# Nanobody design against gamma-glutamylcyclotransferase

The target was gamma-glutamylcyclotransferase from a Rhodobiaceae bacterium.

Target sequence: MKRLYFAYGSNMATQQMRARCPGAQPLGPARLDGWRFYVNRRGTASIKPAAGHCVHGVVWRIAPEHKTTLDHYEGIRLRRYLAREVTLVHARGMLRGFAYVGTHLGEGRPVRAYLEGVVIPAARAWDLPQTYIEELQGWFRVPPVGPAKPRRPGRSWKP

Starting nanobody, numbered sequentially along the chain: EVQLVESGGGLVQAGGSLRLSCAASGSTLRLISSRWYRQAPGKQRELVASISYDGSTDYVDSVKGRFTISRDNAENTLYLQMNSLKPEDTAVYYCWDKYFGEEIYDYWGQGTQVTVSS

Backbone model:
Amino acid sequence: MKRLYFAYGSNMATQQMRARCPGAQPLGPARLDGWRFYVNRRGTASIKPAAGHCVHGVVWRIAPEHKTTLDHYEGIRLRRYLAREVTLVHARGMLRGFAYVGTHLGEGRPVRAYLEGVVIPAARAWDLPQTYIEELQGWFRVPPVGPAKPRRPGRSWKP
Amino acid sequence: EVQLVESGGGLVQAGGSLRLSCAASGSTLRLISSRWYRQAPGKQRELVASISYDGSTDYVDSVKGRFTISRDNAENTLYLQMNSLKPEDTAVYYCWDKYFGEEIYDYWGQGTQVTVSS
């Protein structure tokens, strides 16, 4: 049975989503109220509950095998992300779907190739609001002591 | 295939009003993120108004308070209500929308002429 998937990170990029989930059908952009975008300590996107805030993204209609593939990429077995049911504002009305919500709430600096190179270009391609794109860009603020250095060389953790 | 057809243009005296329509056909998921553009002779095409998937609207400063963009989902039609028209509003007006399929394409209508006389 097909499901609706709300993407707010790199899976907004059509080329990437098509490669991961061949045949997934886009329903277009949508807004998720009561949540906000944040960059986690790994430097990639997640969302957390936040009254008065919203997240913009893209809705995909996906098959069951696509869900299995996405669970792998989102690290479900490692409990990096969990699937949550969400209600979305769409041009054709309210939609019910799911989103991946990160398990670690700590915020960090974005990986530039990820946020500037993939997420923001995808957000522009889907005509997400300019004020929202500016919110995403705000995650590049330089701290007073400069950018963080990579953690110890040779760590085995991969995304 | 998606087609966009504008109508409602014409000749009007300064201070008058016109209502442009843009009918969309083909896919049932059209008019998700829609815009009106205009192009005066010898000028680049410029954005006039937009309406987003969540219903929010935006306008170029020169038309704020005079133009209103709206969408009728039941009729699959985009509108531009133009009030207090000025000679500098004279242009060909185009509707625009995005096709969200295997690839993303911009779709343009063929345009409708608006001429505002002094």
């Amino acid at each position: 049975m097909k499901r609706l998937y709300f993407a707010y990170g790199s899976n907004m990029a059509t080329q990437q989503m098509r490669a991961r989930c061949p045949g997934a059908q886009p329903l277009g952009p949508a807004r998720l109220d009561g949540w906000r975008f944040y960059v986690n300590r790994r430097g990639t996107a997640s969302i957390k509950p936040a009254a008065g805030h919203c997240v913009h993204g893209v809705v995909w209609r996906i098959a069951p095998e696509h869900k299995t593939t996405l669970d792998h990429y989102e690290g479900i077995r490692l409990r990096r992300y969990l699937a949550r049911e969400v209600t979305l504002v769409h041009a054709r009305g309210m939609l019910r779907g799911f989103a991946y919500v990160g398990t670690h709430l700590g915020e960090g600096r974005p990986v530039r190739a990820y946020l500037e190179g993939v997420v923001i270009p995808a957000a522009r391609a889907w005509d997400l609001p300019q004020t929202y794109i500016e919110e995403l860009q705000g995650w590049f603020r330089v701290p007073p002591v400069g950018p963080a250095k990579p953690r110890r060389p040779g760590r085995s953790w991969k995304p | 295939e998606v087609q966009l057809v504008e109508s409602g243009g014409g000749l009007v005296q300064a201070g008058g009003s016109l209502r442009l329509s843009c009918a969309a056909s083909g896919s049932t998921l059209r008019l998700i993120s829609s815009r009106w553009y205009r192009q005066a002779p010898g000028k680049q095409r410029e954005l006039v108004a937009s309406i987003s998937y969540d219903g929010s609207t935006d306008y170029v400063d020169s038309v704020k308070g005079r133009f209103t963009i709206s969408r009728d989902n039941a009729e699959n039609t985009l509108y531009l209500q133009m009030n207090s028209l000025k000679p500098e509003d004279t242009a060909v007006y185009y509707c625009w929308d995005k096709y969200f399929g295997e690839e993303i394409y911009d779709y343009w209508g063929q345009g409708t002429q608006v001429t505002v006389s002094s």

All structures and binding effects described here came from computation, not from measurement.

## CDR2 and the target surface around Pro29

The first candidate changed binder tyrosine 53 to leucine and glutamate 102 to asparagine. Tyr53, in CDR2, had packed against target Pro29, Ala30, His56, Leu128 and Pro129 and hydrogen-bonded to His56, with a backbone bond to Ala91. Glu102, in CDR3, had only grazed target Arg18. The pair was predicted to bind more weakly than the starting design, and no reliable pose emerged. Leucine lacks tyrosine's ring and hydroxyl, a plausible cause, though the mutations were not separated.

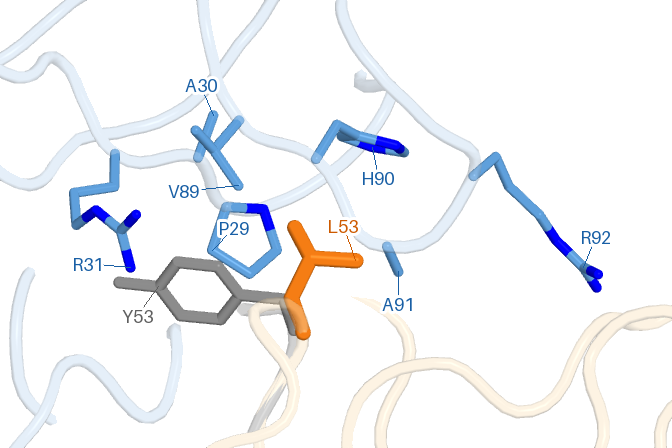
Tyrosine 53 to leucine, overlaid on the earlier pose near target Pro29, Ala30 and Ala91, with the old side chain gray, the new one orange and target residues blue. Only one of the repeated predictions is pictured each time, with dashes for its possible hydrogen bonds; the text follows the consensus of the predictions, so the two can differ.

Next came binder tyrosine 53 to tryptophan with phenylalanine 100 to tryptophan. Tyr53 had lain against target Pro29 and His56, and Phe100, in CDR3, against target Pro29 and Trp126. These mutations were expected to reduce affinity, and the complex could not be modelled with confidence. Both positions stayed aromatic, so one or both may have lacked room for a larger ring system.

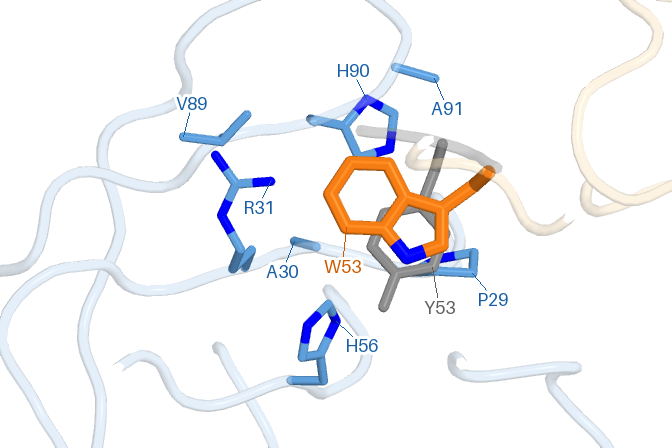
Tyrosine 53 to tryptophan near target Pro29, Ala30 and His56.

Binder tyrosine 53 to glutamate, made alone, put a charge where the ring had covered target Pro29, Ala30 and Leu128. Weaker binding was predicted, with no dependable pose. A carboxylate is costly to bury and probably could not replace the ring on this largely nonpolar patch.

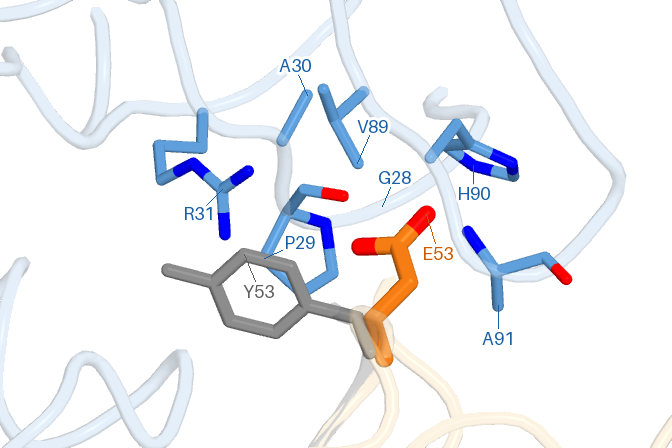
Tyrosine 53 to glutamate, overlaid on the earlier pose near target Pro29, Ala30 and Arg31.

## CDR1, CDR3 and their charged neighbors

Another candidate combined binder arginine 30 to serine with arginine 35 to serine, both in CDR1. Arg30 had hydrogen-bonded through its backbone to target Arg92, while Arg35 had formed a salt bridge with target Asp127. The mutations were expected to reduce affinity and left the placement uncertain. Serine can keep a backbone bond but not a salt bridge, making position 35 the likelier cause.

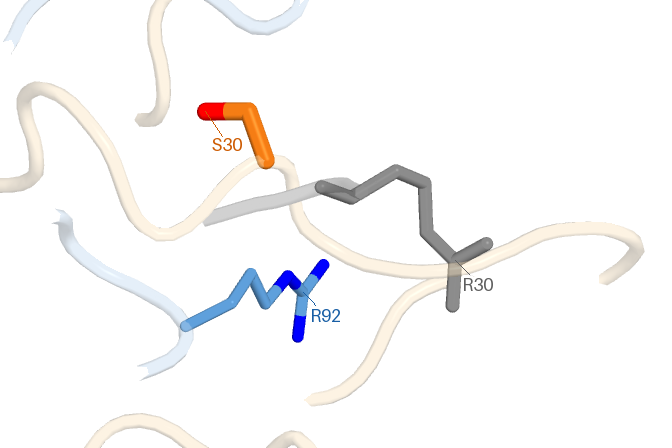
Arginine 30 to serine beside target Arg92.

Binder glutamate 103 to glycine removed a CDR3 side chain that had no consistent contact with the target. Predicted affinity was essentially unchanged. Glycine made no lasting contact either, suggesting that the position contributed little at this stage. The starting design remained the best so far.

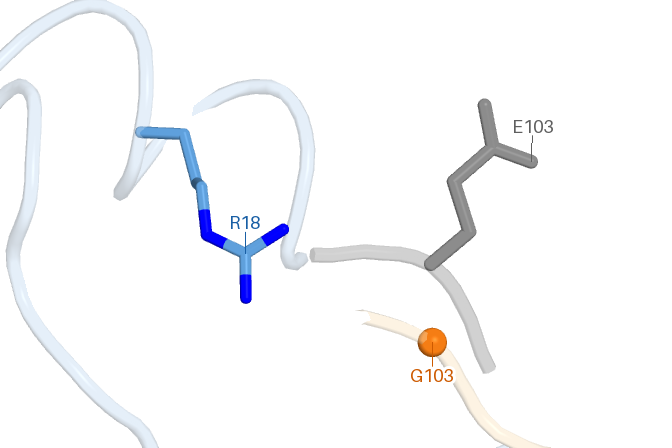
Glutamate 103 to glycine near target Arg18.

Binder aspartate 54 to glutamine was paired with phenylalanine 100 to leucine. Asp54, in CDR2, had packed against target Arg31 and formed a salt bridge with it, and Phe100 had rested on target Pro29 and Trp126. This candidate was predicted to bind more weakly and had no well-defined pose. Losing the charge, the aromatic face or both could have been responsible.

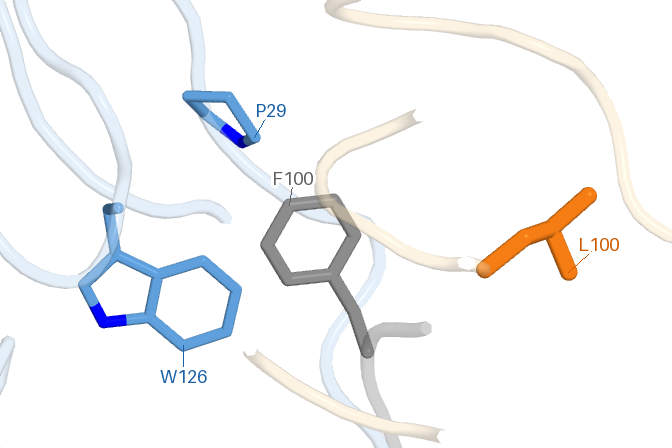
Phenylalanine 100 to leucine, overlaid on the earlier pose beside target Pro29 and Trp126.

In CDR1, binder isoleucine 32 to serine shrank a side chain that had packed against target Pro29 and Ala91. The mutation was expected to enhance affinity, and this became the best design so far. Ser32 had no persistent target contact. However, binder Tyr53 gained hydrogen bonds to the backbone of target Ala30 and Arg31 while giving up its packing on Leu128 and Pro129. Removing bulk may have let the tyrosine settle into a better hydrogen-bonding position.

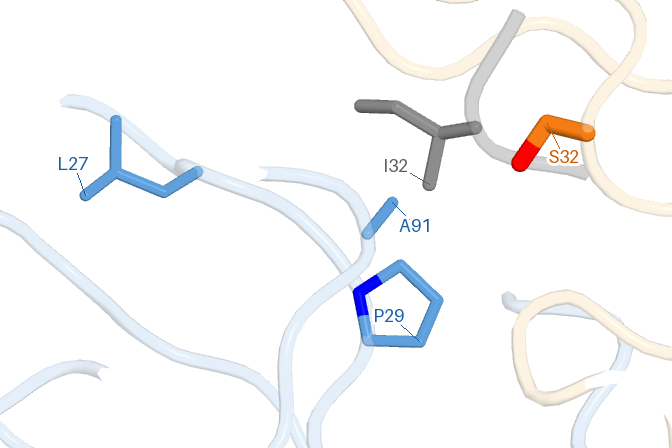
Isoleucine 32 to serine near target Leu27, Pro29 and Ala91.

## CDR2 between target Arg31 and Gln130

With Ser32 carried forward, binder serine 52 to aspartate altered a residue that had packed on target Pro129. The candidate was predicted to bind much more weakly than the best design so far, and no credible pose was found. The new carboxylate would probably have sat close to target Asp127, inviting repulsion.

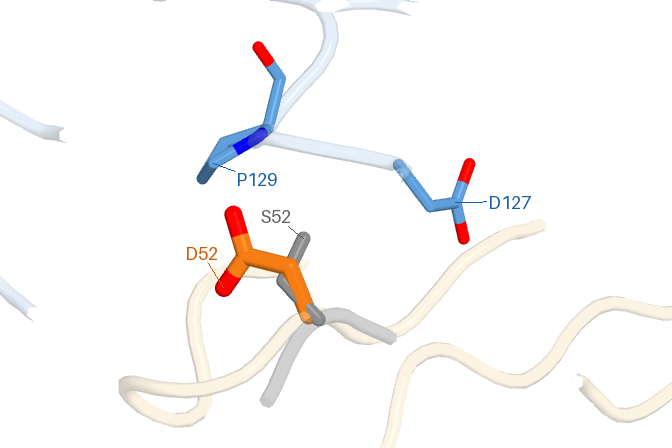
Serine 52 to aspartate, overlaid on the earlier pose near target Asp127 and Pro129.

Binder aspartate 54 to glutamate lengthened the side chain that had made the salt bridge to target Arg31. It was expected to reduce affinity sharply, and the model gave no trustworthy arrangement. Since the charge was preserved, the site seemed sensitive to geometry: an extra methylene may have displaced the carboxylate or disturbed the CDR2 turn.

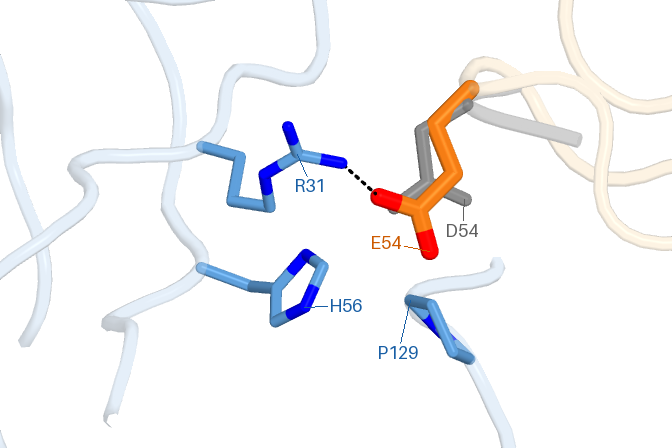
Aspartate 54 to glutamate near target Arg31, His56 and Pro129.

The next candidate carried binder aspartate 58 to asparagine and aspartate 106 to glutamate. Asp58, in CDR2, had just brushed target Gln130, and Asp106, in CDR3, had made no sustained contact. Tighter binding was predicted, so both mutations joined Ser32 in the best design so far. Asn58 still only brushed Gln130, and Glu106 stayed out of steady contact. The contacts did not explain the gain, and neither mutation could be credited alone.

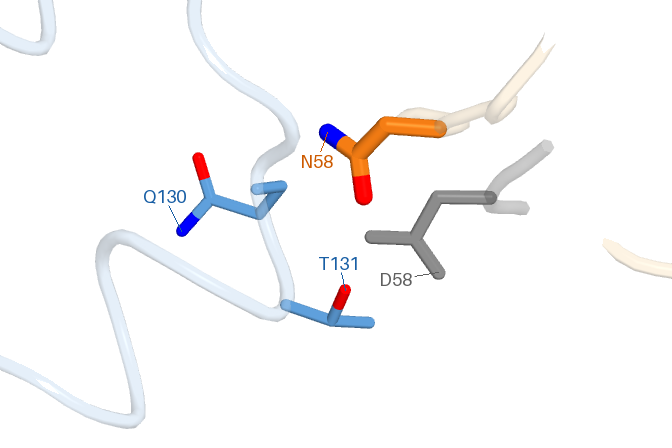
Aspartate 58 to asparagine near target Gln130 and Thr131.

## CDR1 and CDR2 facing target Ala91 and Asp127

Binder leucine 31 to threonine came together with arginine 35 to glycine. Leu31, in CDR1, had lacked a regular target contact, whereas Arg35 had paired with target Asp127. A large reduction in affinity was expected, and the pose was unresolved. As with serine at position 35, the missing salt bridge was a likely factor, although glycine might also have loosened the binder's strand.

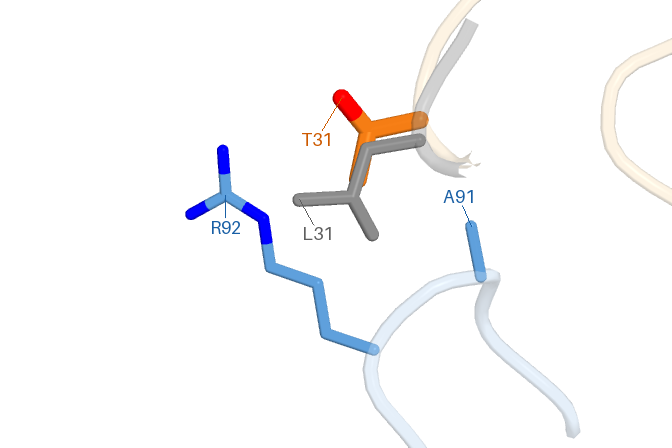
Leucine 31 to threonine near target Ala91 and Arg92.

Within CDR2, one candidate changed binder tyrosine 53 to methionine and serine 56 to arginine. Tyr53 had by then been packing on target Pro29, Ala30 and His56 and hydrogen-bonding to His56 and the backbone of Ala30 and Arg31. Ser56 had lightly touched target Pro129. The pair was predicted to bind far more weakly, without a convincing pose. Methionine offers neither a flat ring nor a hydroxyl, and the arginine may have added crowding.

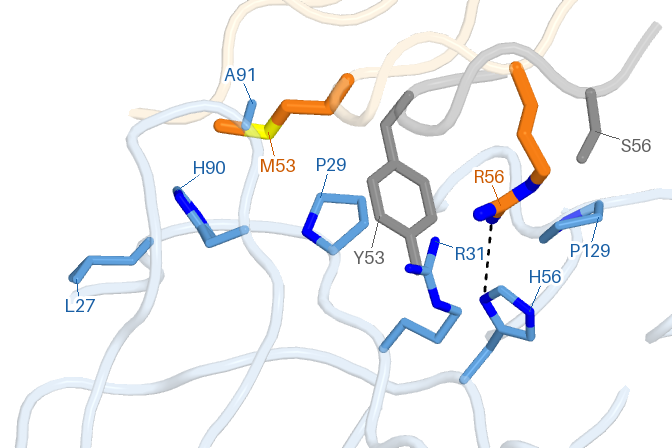
Tyrosine 53 to methionine and serine 56 to arginine near target Pro29, Arg31, His56 and Pro129.

Binder arginine 30 to tryptophan was tried with tyrosine 53 to valine. Arg30 had retained only marginal contact with target Ala91 and Arg92, while Tyr53 had filled its site by target Pro29 and His56. These mutations were expected to reduce affinity greatly, and the binder could not be placed reliably. Valine was probably too short and nonpolar to stand in for tyrosine, though the tryptophan's share was unknown.

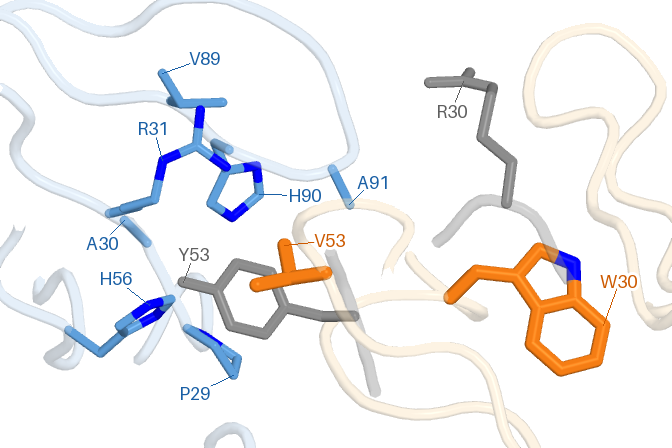
Tyrosine 53 to valine and arginine 30 to tryptophan near target Pro29, His56 and Ala91.

Binder serine 33 to arginine replaced a CDR1 residue that had packed against and hydrogen-bonded to target Asp127. The prediction was for much weaker binding, with no settled pose. Although arginine complements aspartate in charge, this close approach probably had room only for a small side chain, and binder Arg35 already supplied a positive partner.

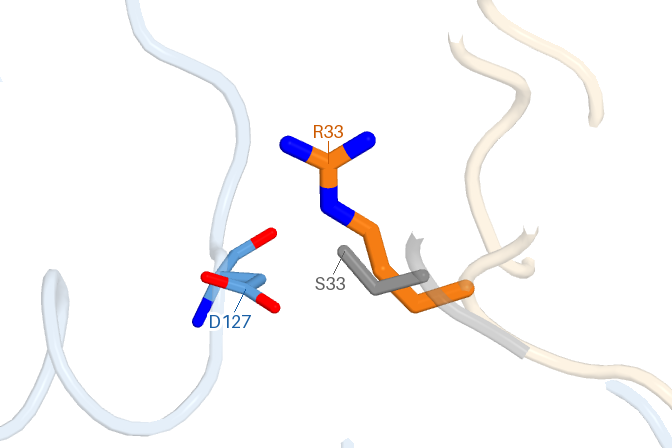
Serine 33 to arginine beside target Asp127.

## CDR2 and CDR3 along target Ala125 to Gln130

A further candidate combined binder serine 52 to tyrosine with isoleucine 104 to leucine. Ser52 had touched target Pro129, and Ile104, in CDR3, had packed on target Trp126. It was predicted to bind much more tightly, and both mutations were kept in the best design so far. Tyr52 spread across target Asp127, Leu128 and Pro129 and hydrogen-bonded to the backbone of Gln130. Leu104 reached target Ala125 as well as Trp126. Broader coverage of this stretch was the likely reason, with the gain belonging to the pair.

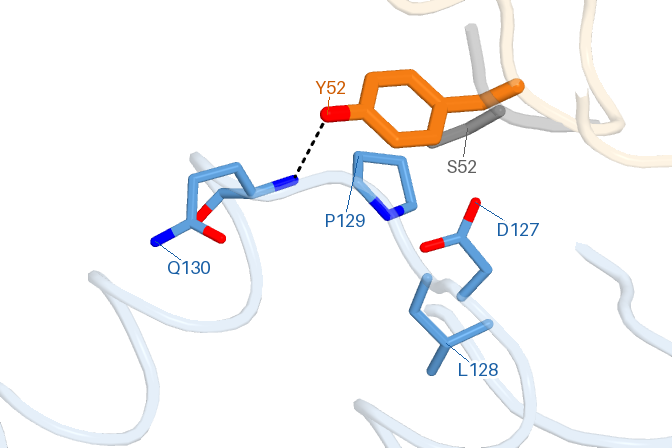
Serine 52 to tyrosine along target Asp127, Leu128, Pro129 and Gln130.

From that design came binder leucine 31 to threonine with tyrosine 52 to asparagine. Leu31 had now been packing on target Arg92, and Tyr52 had spanned target Asp127 to Gln130. The candidate was expected to reduce affinity substantially. Thr31 packed on target His90, Ala91 and Arg92. Asn52 kept Pro129 and hydrogen-bonded to the backbone of Asp127, but lost Leu128 and the bond to Gln130. Elsewhere, binder Ser32 met target Pro29, binder Tyr53 met target Arg31, and binder Phe100 shifted from target Pro29 to Pro26. These new contacts apparently did not make up for the lost ring, although threonine could also have contributed to the decline.

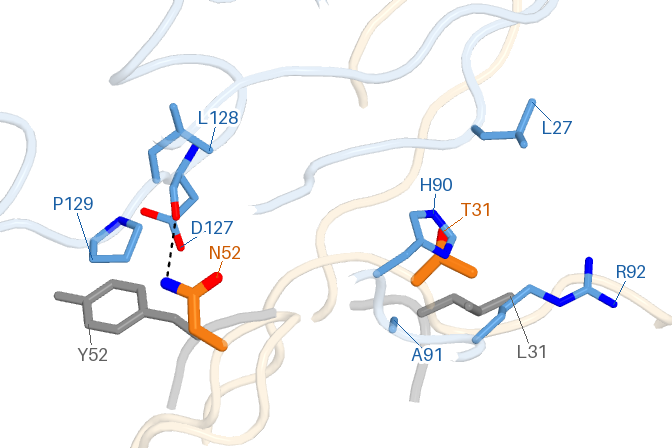
Tyrosine 52 to asparagine and leucine 31 to threonine near target Ala91, Arg92, Asp127 and Pro129.

Binder glutamate 102 to aspartate and leucine 104 to valine shortened two CDR3 side chains. In the best design so far, Glu102 had engaged target Arg18 through a salt bridge and a backbone hydrogen bond, and Leu104 had covered target Ala125 and Trp126. This candidate was predicted to bind more weakly. Asp102 lost Arg18 and merely skimmed target Pro26, while Val104 kept only Trp126. Either or both probably lacked the necessary reach.

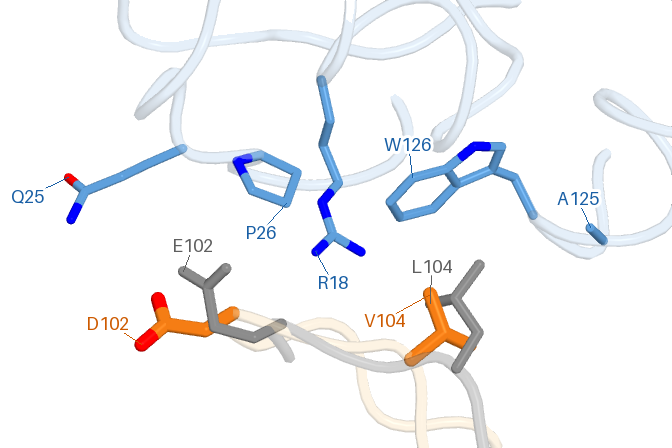
Glutamate 102 to aspartate and leucine 104 to valine near target Arg18, Pro26, Ala125 and Trp126.

## The whole interface

The best design overall carried isoleucine 32 to serine, serine 52 to tyrosine, aspartate 58 to asparagine, isoleucine 104 to leucine and aspartate 106 to glutamate. It was predicted to bind much more tightly than the starting nanobody, and its interface was modelled with confidence.

Final sequence: EVQLVESGGGLVQAGGSLRLSCAASGSTLRLSSSRWYRQAPGKQRELVASIYYDGSTNYVDSVKGRFTISRDNAENTLYLQMNSLKPEDTAVYYCWDKYFGEELYEYWGQGTQVTVSS

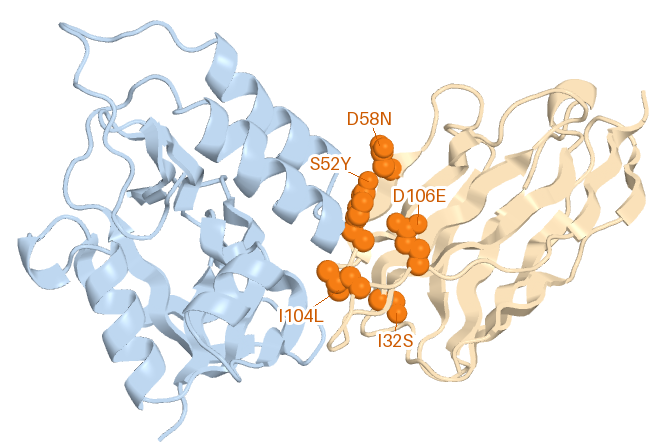
The final complex, with the target pale blue, the binder pale orange and side chains that differ from the start shown as orange spheres.

The predictions favored tyrosines at binder positions 52 and 53, the first covering target Asp127 to Gln130 and the second packing and hydrogen-bonding around target Pro29, Ala30 and His56. They also favored a small serine at binder position 32. In CDR3, the preferred design placed Phe100 on target Pro29 and Trp126, and Leu104 on target Ala125 and Trp126, though neither choice was tested alone.

Among polar contacts, the predictions favored surrounding target Asp127 with binder Ser33 and Arg35, supported by Trp96 packing, and pairing target Arg31 with the short carboxylate of binder Asp54. Binder Lys98 hydrogen-bonded to the backbone of target Ala125. Binder Glu102 and Glu103 both formed salt bridges with target Arg18 in the final model, although Glu103 had appeared dispensable earlier.

The predictions argued against an acid at binder position 52, arginine at 33 and a longer acid at 54. Every candidate that replaced binder Tyr53, Arg35 or Phe100 was also expected to lose affinity, though most carried a second mutation. Even with a suitable charge, a side chain apparently needed the right size and reach for this surface.